# Side-chain swaps in a minibinder against a Campylobacterota protein

The target was the dynein heavy chain 3 AAA+ lid domain-containing protein from Campylobacterota.

Target sequence, possibly a single domain: MKIKNNVIKIGKGILLASLLATSTFATEKYTKVDRIKDMLTMAEALDDIQMGLLFRCKDGECVKTGINRIKKVLHTIERVDPKDFLDEEQLHANKFAKKTRSMIEMYLDEIEDAVKDNNQEEILHNYTLAMRQCMSCHLRLRK

Starting binder sequence: MKFDPNNPKDREIMRKKGRKLAKKKTETFKKLAEADGDGREELLKKLKVLFEKTDPITRFLAQ

This is the structural model for those sequences.
Amino acid sequence: MKIKNNVIKIGKGILLASLLATSTFATEKYTKVDRIKDMLTMAEALDDIQMGLLFRCKDGECVKTGINRIKKVLHTIERVDPKDFLDEEQLHANKFAKKTRSMIEMYLDEIEDAVKDNNQEEILHNYTLAMRQCMSCHLRLRK
Amino acid sequence: MKFDPNNPKDREIMRKKGRKLAKKKTETFKKLAEADGDGREELLKKLKVLFEKTDPITRFLAQ
Repeated sequence: MKIKNNVIKIGKGILLASLLATSTFATEKYTKVDRIKDMLTMAEALDDIQMGLLFRCKDGECVKTGINRIKKVLHTIERVDPKDFLDEEQLHANKFAKKTRSMIEMYLDEIEDAVKDNNQEEILHNYTLAMRQCMSCHLRLRK
Repeated sequence: MKFDPNNPKDREIMRKKGRKLAKKKTETFKKLAEADGDGREELLKKLKVLFEKTDPITRFLAQ
């Protein structure tokens, strides 16, 4: 009678499927998860600007960081199908959403100029105007 | 307010109050990112109140 060693589980190859994975993306597809992630990034970026208003970070870098993060999200949203996030029952919703994004970017550009001039009152003014545009979209245009 | 924008202690009091409110504003925006339907309107009303509370603080600190 043979003495048996340990039972060896054969993990076969499961192979390696290689993958090429591909990540492919259909870059046009924009899920609810993507939208929530991008809006969470926007919330954090707005806090970056608030830090500059409260603490005057060195050379306005926290304000610039926040602006760049918001612009990245706006540029992503500009390229996606608006049916994935806009309320189609609102007449002309996409046209208003485009205008709203354009106004936000204009106010962010004014904030950048105000940072160069070390003008905290203009930073605050344009931040307030940008935020009103953000809230308007969430109230009227978003699903 | 009786606070003096040239007094460093008064500025620090306002920074602390401002940061506490700014955290609430950020938390409310994060909830708005996840909210659907009528819950968004309540969060937007809360944001409006938070902005009204933070504006005089940040204006004081902008001086």

All structures and binding effects here were model predictions, and experiments might show otherwise.

## R15Q and L61N

In the binder's first helix, Arg15 rested against target Phe55. In its second, Leu61 touched target Leu54 and made a backbone hydrogen bond to Arg56. With R15Q and L61N, predicted affinity decreased sharply, so the starting design remained the current lead. Gln15 added a hydrogen bond to the target's Leu54 backbone, but Asn61 lost the Arg56 bond and probably made a poor partner for hydrophobic Leu54.

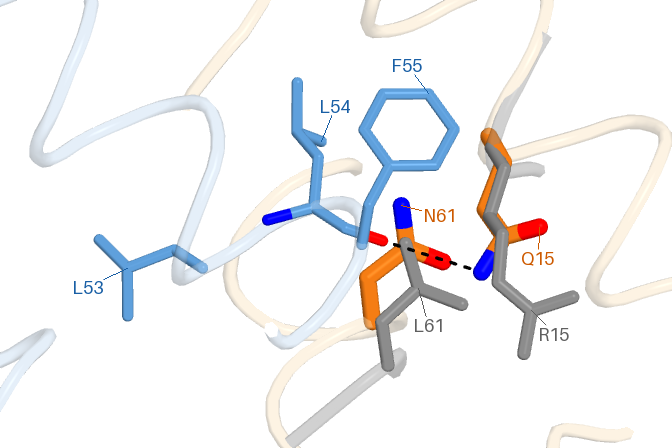
L61N and R15Q near target Leu53, Leu54 and Phe55, with old side chains gray, new ones orange and target residues blue. Here and below, any dashes link polar atoms that lie close in one sampled model; a bond that most other predictions lack is treated as absent in the text.

## T58F and Q63H

Binder Thr58, in the second helix, touched target Leu53 and Leu124, while terminal Gln63 made a backbone hydrogen bond to Arg56. T58F with Q63H was predicted to be highly advantageous, and this candidate became the current lead. His63 preserved that bond, whereas Phe58 additionally reached target Gln50, Leu54 and Tyr127. Binder Lys25 also gained a hydrogen bond to Tyr127. The phenyl ring plausibly filled a largely hydrophobic patch that threonine could not span, although neither swap was tested alone.

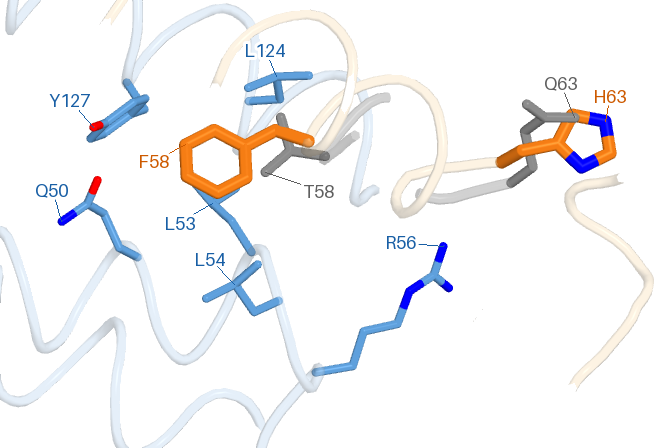
T58F and Q63H with target Gln50, Leu53, Leu54, Arg56, Leu124 and Tyr127.

## G18I, R19F and F51W

First-helix Gly18 grazed target Leu54, Arg19 lay against it, and second-helix Phe51 met target Met131 and Met135. Predicted binding was greatly reduced by G18I, R19F and F51W. Each new side chain found hydrophobic partners, but binder Lys25 lost its Tyr127 bond and Leu47 left target Met135. The added bulk may have displaced useful neighbouring contacts.

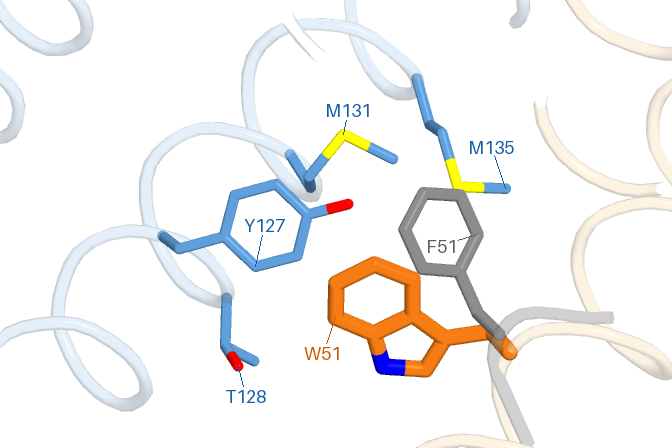
F51W beside target Tyr127, Thr128, Met131 and Met135.

## R15Y, F29N and A35Q

Binder Arg15 touched target Leu54 and Phe55, hydrogen-bonding to the former's backbone. First-helix Phe29 covered target Ala43, Leu46 and Met135, and loop residue Ala35 brushed Arg142. Together, R15Y, F29N and A35Q were predicted to be severely damaging. Tyr15 lost the hydrogen bond, Asn29 retained only Ala43, and Gln35 had no lasting partner. A small polar amide was probably ill suited to the hydrophobic surface beneath position 29.

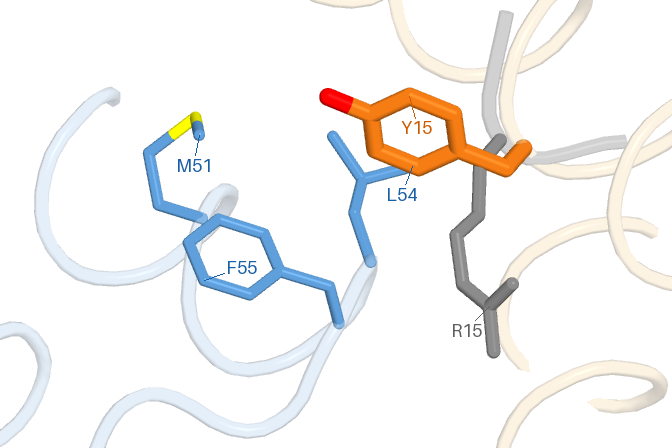
R15Y beside target Met51, Leu54 and Phe55.

## L44I, F58S and A62I

Along the binder's second helix, Leu44 touched target Met135, His138 and Leu139, Phe58 occupied the patch around Leu53, and Ala62 met target Arg56, Gln120 and Glu121. Predicted affinity decreased steeply with L44I, F58S and A62I. This candidate could not be placed reliably on the target, so losing the aromatic ring was only a plausible explanation.

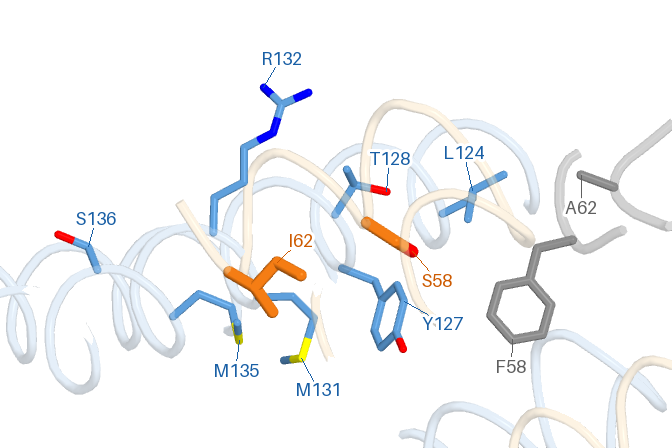
F58S and A62I laid onto the current lead's pose, with target residues including Leu124, Tyr127 and Met131.

## E34M and I57W

First-helix Glu34 skimmed target Ile36 and Leu40, as second-helix Ile57 did target Leu54. E34M with I57W reduced predicted binding. Met34 only grazed Ile36 and Trp57 found no stable partner, while binder Phe29 and Leu44 both left target Met135. The new hydrophobic side chains apparently had little to bury themselves against.

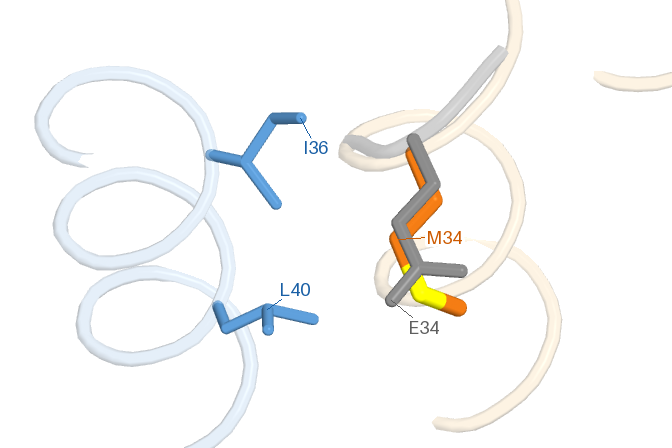
E34M near target Ile36 and Leu40.

## R40I, L44V and F51D

Second-helix Arg40 hydrogen-bonded to the target's His138 backbone and lay against positively charged Arg142 and Lys143. Binder Leu44 touched target Met135, His138 and Leu139, and Phe51 met Met131 and Met135. With R40I, L44V and F51D, predicted affinity increased, making this candidate the current lead.

Ile40 still touched target Arg142, Val44 kept only Leu139, and Asp51 scarcely reached the target. Binder Phe29 and Lys48 picked up target Met131 and Met135, respectively. Relief of charge repulsion at Arg142 may have outweighed the lost packing, though the swaps' contributions could not be separated.

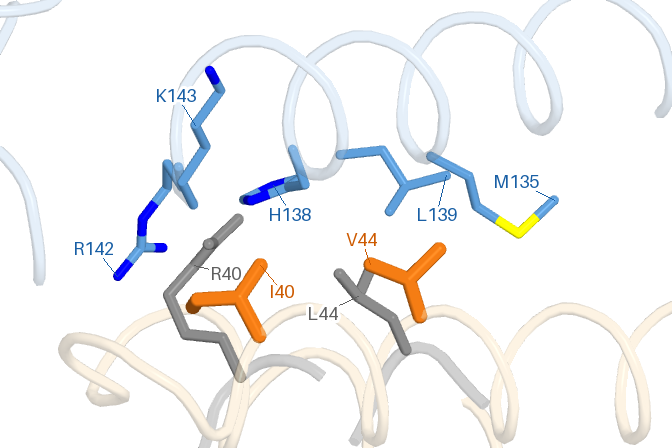
R40I and L44V with target Met135, His138, Leu139, Arg142 and Lys143.

## A33M, E34D and A35V

Around the end of the binder's first helix, Ala33 touched target Met39 and Leu40, Glu34 made glancing contacts, and Ala35 formed a backbone hydrogen bond to target Arg142. A33M, E34D and A35V were predicted to be tolerated but were not carried forward. Met33 additionally reached target Ile36, perhaps offsetting the lost salt bridge between binder Asp36 and target Lys32. Val35 kept the backbone bond.

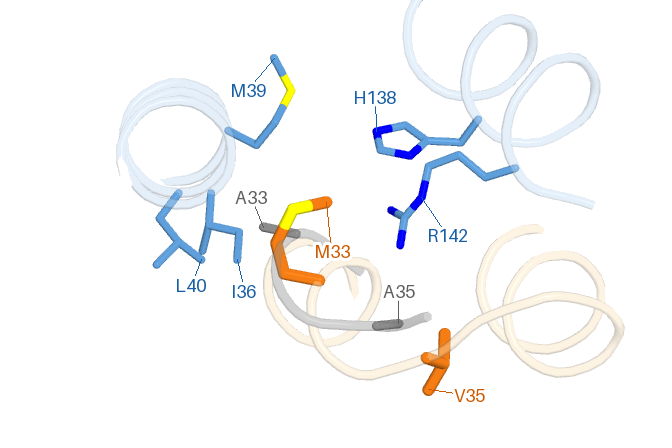
A33M and A35V with target Ile36, Met39, Leu40, His138 and Arg142.

## R15K, D55I and F58Y

Binder Arg15 bonded to the target's Leu54 backbone, second-helix Asp55 brushed target Leu124 and Thr128, and Phe58 sat among the target's leucines. Predicted binding was essentially unchanged by R15K, D55I and F58Y, and the current lead stood. Lys15 lost the backbone bond, while Ile55 settled against Thr128 and Tyr58 hydrogen-bonded to target Gln50. Tyrosine kept the leucine contacts, suggesting that either ring could serve.

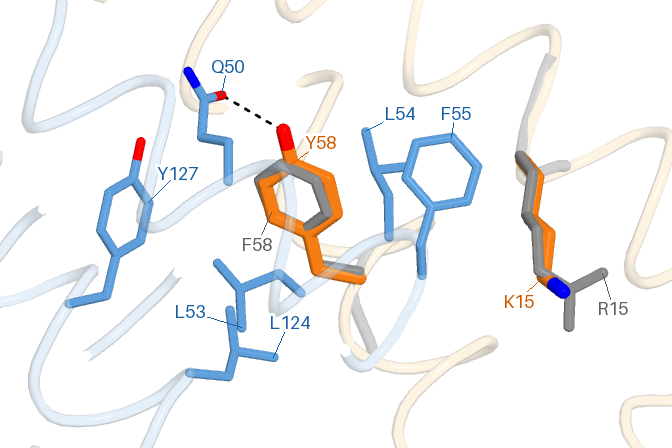
F58Y and R15K with target Gln50, Leu53, Leu54, Phe55, Leu124 and Tyr127.

## A33Q, F58L and H63S

Binder Ala33 contacted target Met39 and Leu40, Phe58 spanned the leucine patch with its flanking Gln50 and Tyr127, and His63 bonded to target Arg56. The combination of A33Q, F58L and H63S was predicted to be damaging. Gln33 and Ser63 preserved their contacts, but Leu58 missed Gln50 and Tyr127, and binder Asp36 lost its salt bridge. Leucine probably lacked the ring's reach.

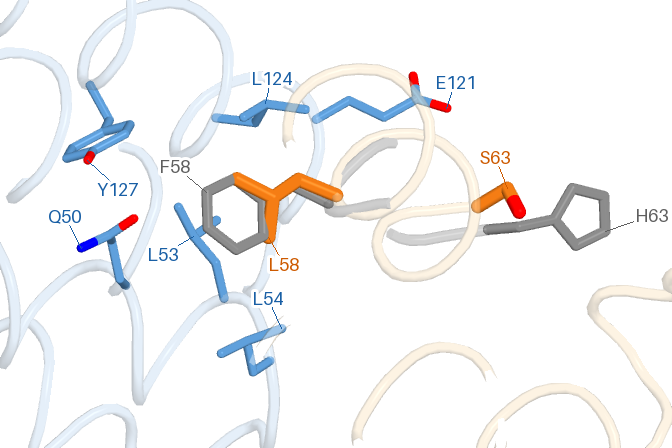
F58L and H63S with target Gln50, Leu53, Leu54, Glu121, Leu124 and Tyr127.

## K25Q and L47F

First-helix Lys25 hydrogen-bonded to target Gln50 and Tyr127 and leaned on Met131, while second-helix Leu47 touched target Met135. Predicted affinity decreased with K25Q and L47F. Gln25 retained only the Gln50 bond, and Phe47 extended to Met131. Glutamine may have been too short to bridge the target's helices, or the ring may have crowded the site.

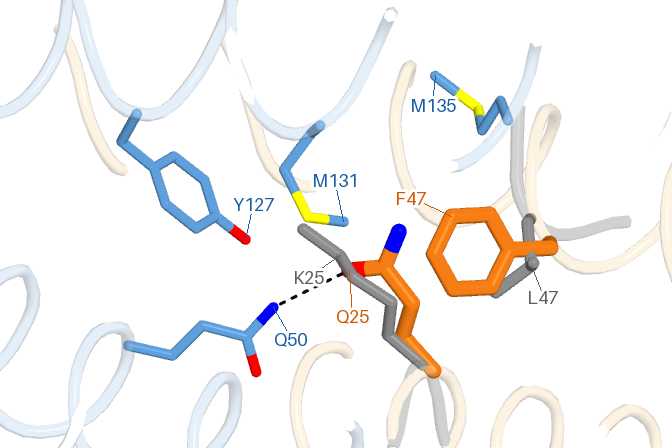
K25Q and L47F with target Gln50, Tyr127, Met131 and Met135.

## G18D, D38P and I40V

Binder Gly18 lay just within reach of target Leu54, loop residue Asp38 had no regular partner, and Ile40 touched target Arg142. After G18D, D38P and I40V, predicted binding was reduced. Yet Asp18 formed a salt bridge with target Arg56, and Val40 touched more of the surface around Arg142. These gains did not explain the result; the lost bond from binder Lys25 to Tyr127, or a loop constrained by proline, might have mattered more.

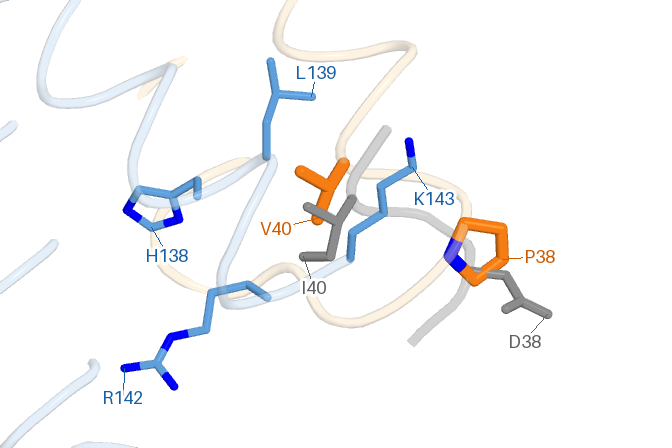
I40V and D38P with target His138, Leu139, Arg142 and Lys143.

## F29L and D51L

Binder Phe29 covered target Ala43, Leu46, Met131 and Cys134, while Asp51 skirted Tyr127, Met131 and Met135. F29L with D51L left predicted binding about unchanged and was not retained. Leu29 held Ala43 and Leu46, and Leu51 took over Met131, possibly compensating for the missing ring.

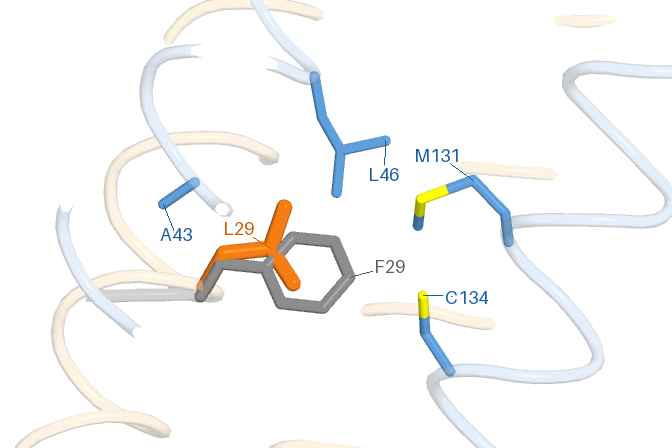
F29L beside target Ala43, Leu46, Met131 and Cys134.

## F29W and A35V

The next candidate altered the same Phe29 site and binder Ala35, with its backbone bond to target Arg142. F29W and A35V were predicted to be tolerated, without displacing the current lead. Val35 kept the bond, and Trp29 extended to target Met135 and His138, but binder Leu47 lost Met135. The larger ring seemed to redistribute packing for no net benefit.

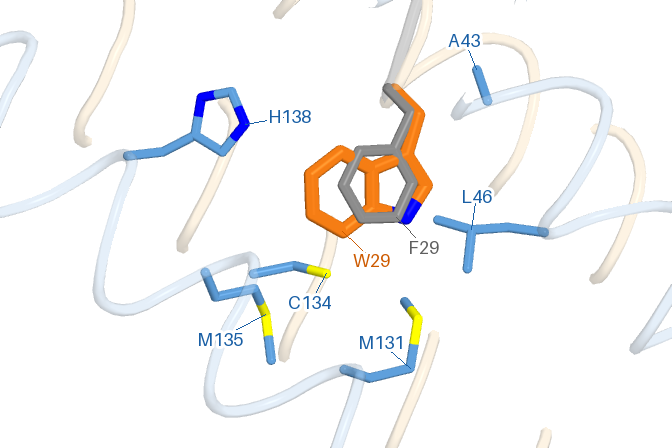
F29W with target Ala43, Leu46, Met131, Cys134, Met135 and His138.

## I40L and E41R

Early in the binder's second helix, Ile40 touched target Arg142 and Glu41 grazed Leu139. Predicted affinity held roughly steady with I40L and E41R, so the current lead was kept. Leu40 met target His138 and Arg142, while Arg41 made no persistent contact. Leucine appeared to be an adequate uncharged substitute for isoleucine.

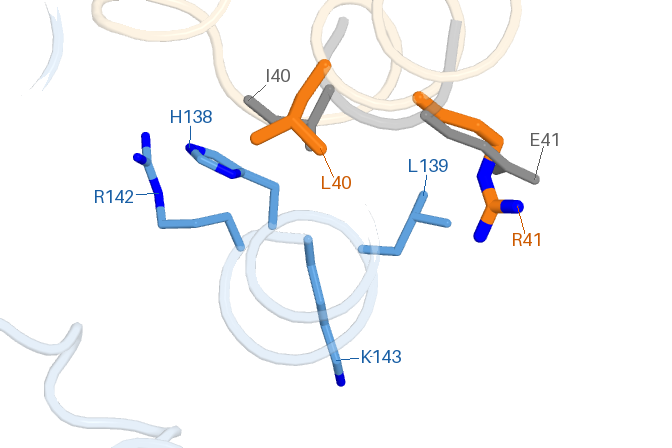
I40L and E41R with target His138, Leu139, Arg142 and Lys143.

## L32M, E34L and L47P

First-helix Leu32 rested on target His138 and made a backbone hydrogen bond to Arg142. Binder Glu34 skimmed target Ile36 and Leu40, and Leu47 touched Met135. L32M, E34L and L47P were predicted to be strongly damaging. No dependable bound arrangement emerged, leaving the cause uncertain. Proline lacks the amide hydrogen that helical bonding requires and may have disrupted the second helix.

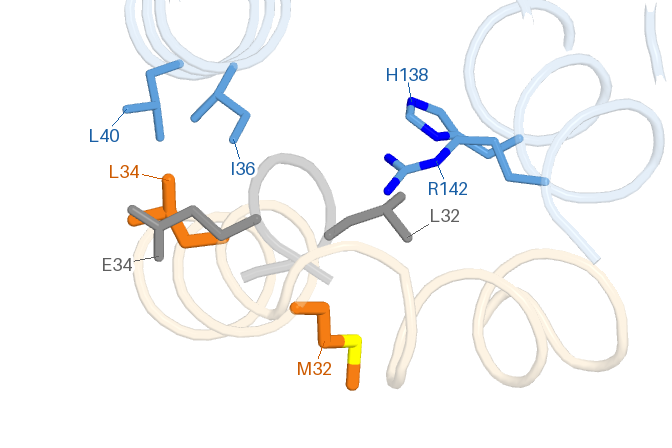
L32M and E34L laid onto the current lead's pose, with target Ile36, Leu40, His138 and Arg142.

## L47F and L61K

Binder Leu47 contacted target Met135, while Leu61 lay against target Leu54 and made a backbone bond to Arg56. Predicted binding was greatly reduced with L47F and L61K. Phe47 again reached target Met131, and Lys61 kept the bond but lost Leu54. Trading hydrophobic packing for a positive charge near Arg56 was a likely cost, although Phe47 may have contributed.

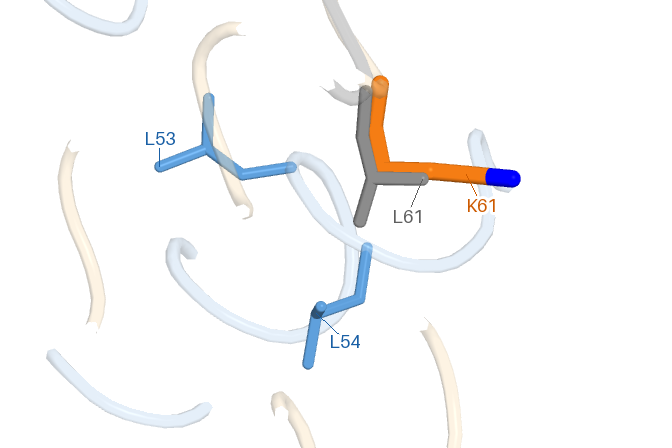
L61K beside target Leu53 and Leu54.

## The final design and what the target favored

The best design carried R40I, L44V, F51D, T58F and Q63H, and its predicted binding was greatly improved over the start, with a confidently modelled interface.

Final binder sequence: MKFDPNNPKDREIMRKKGRKLAKKKTETFKKLAEADGDGIEELVKKLKVLDEKTDPIFRFLAH

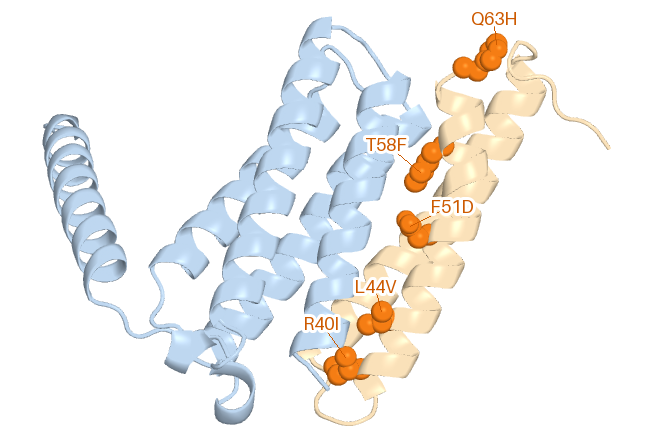
The final complex, with the target pale blue, the binder pale orange and side chains differing from the start as orange spheres.

Because swaps always came in groups, preferences at single positions remained inferences. The predictions favored phenylalanine or tyrosine at binder position 58, against target Leu53, Leu54 and Leu124, with leucine nearby at 61. Position 29 suited a sizeable hydrophobic residue over target Ala43 and Leu46, and position 40 suited isoleucine or leucine beside target Arg142. Position 51 did not need a ring.

Polar contacts surrounded this packing. The best design kept binder Lys25 bridging target Gln50 and Tyr127, along with salt bridges from binder Arg19, Lys30 and Asp36 to target Asp47, Glu44 and Lys32, respectively. Backbone hydrogen bonds to target Arg56 and Arg142 held the two ends.

The predictions disfavored candidates with small polar residues at binder positions 29 or 58, asparagine or lysine at 61, glutamine at 25, or proline or phenylalanine at 47. Overall, they favored filling the target's hydrophobic patches without displacing neighbouring contacts, and avoiding a positive side chain pressed against target Arg142.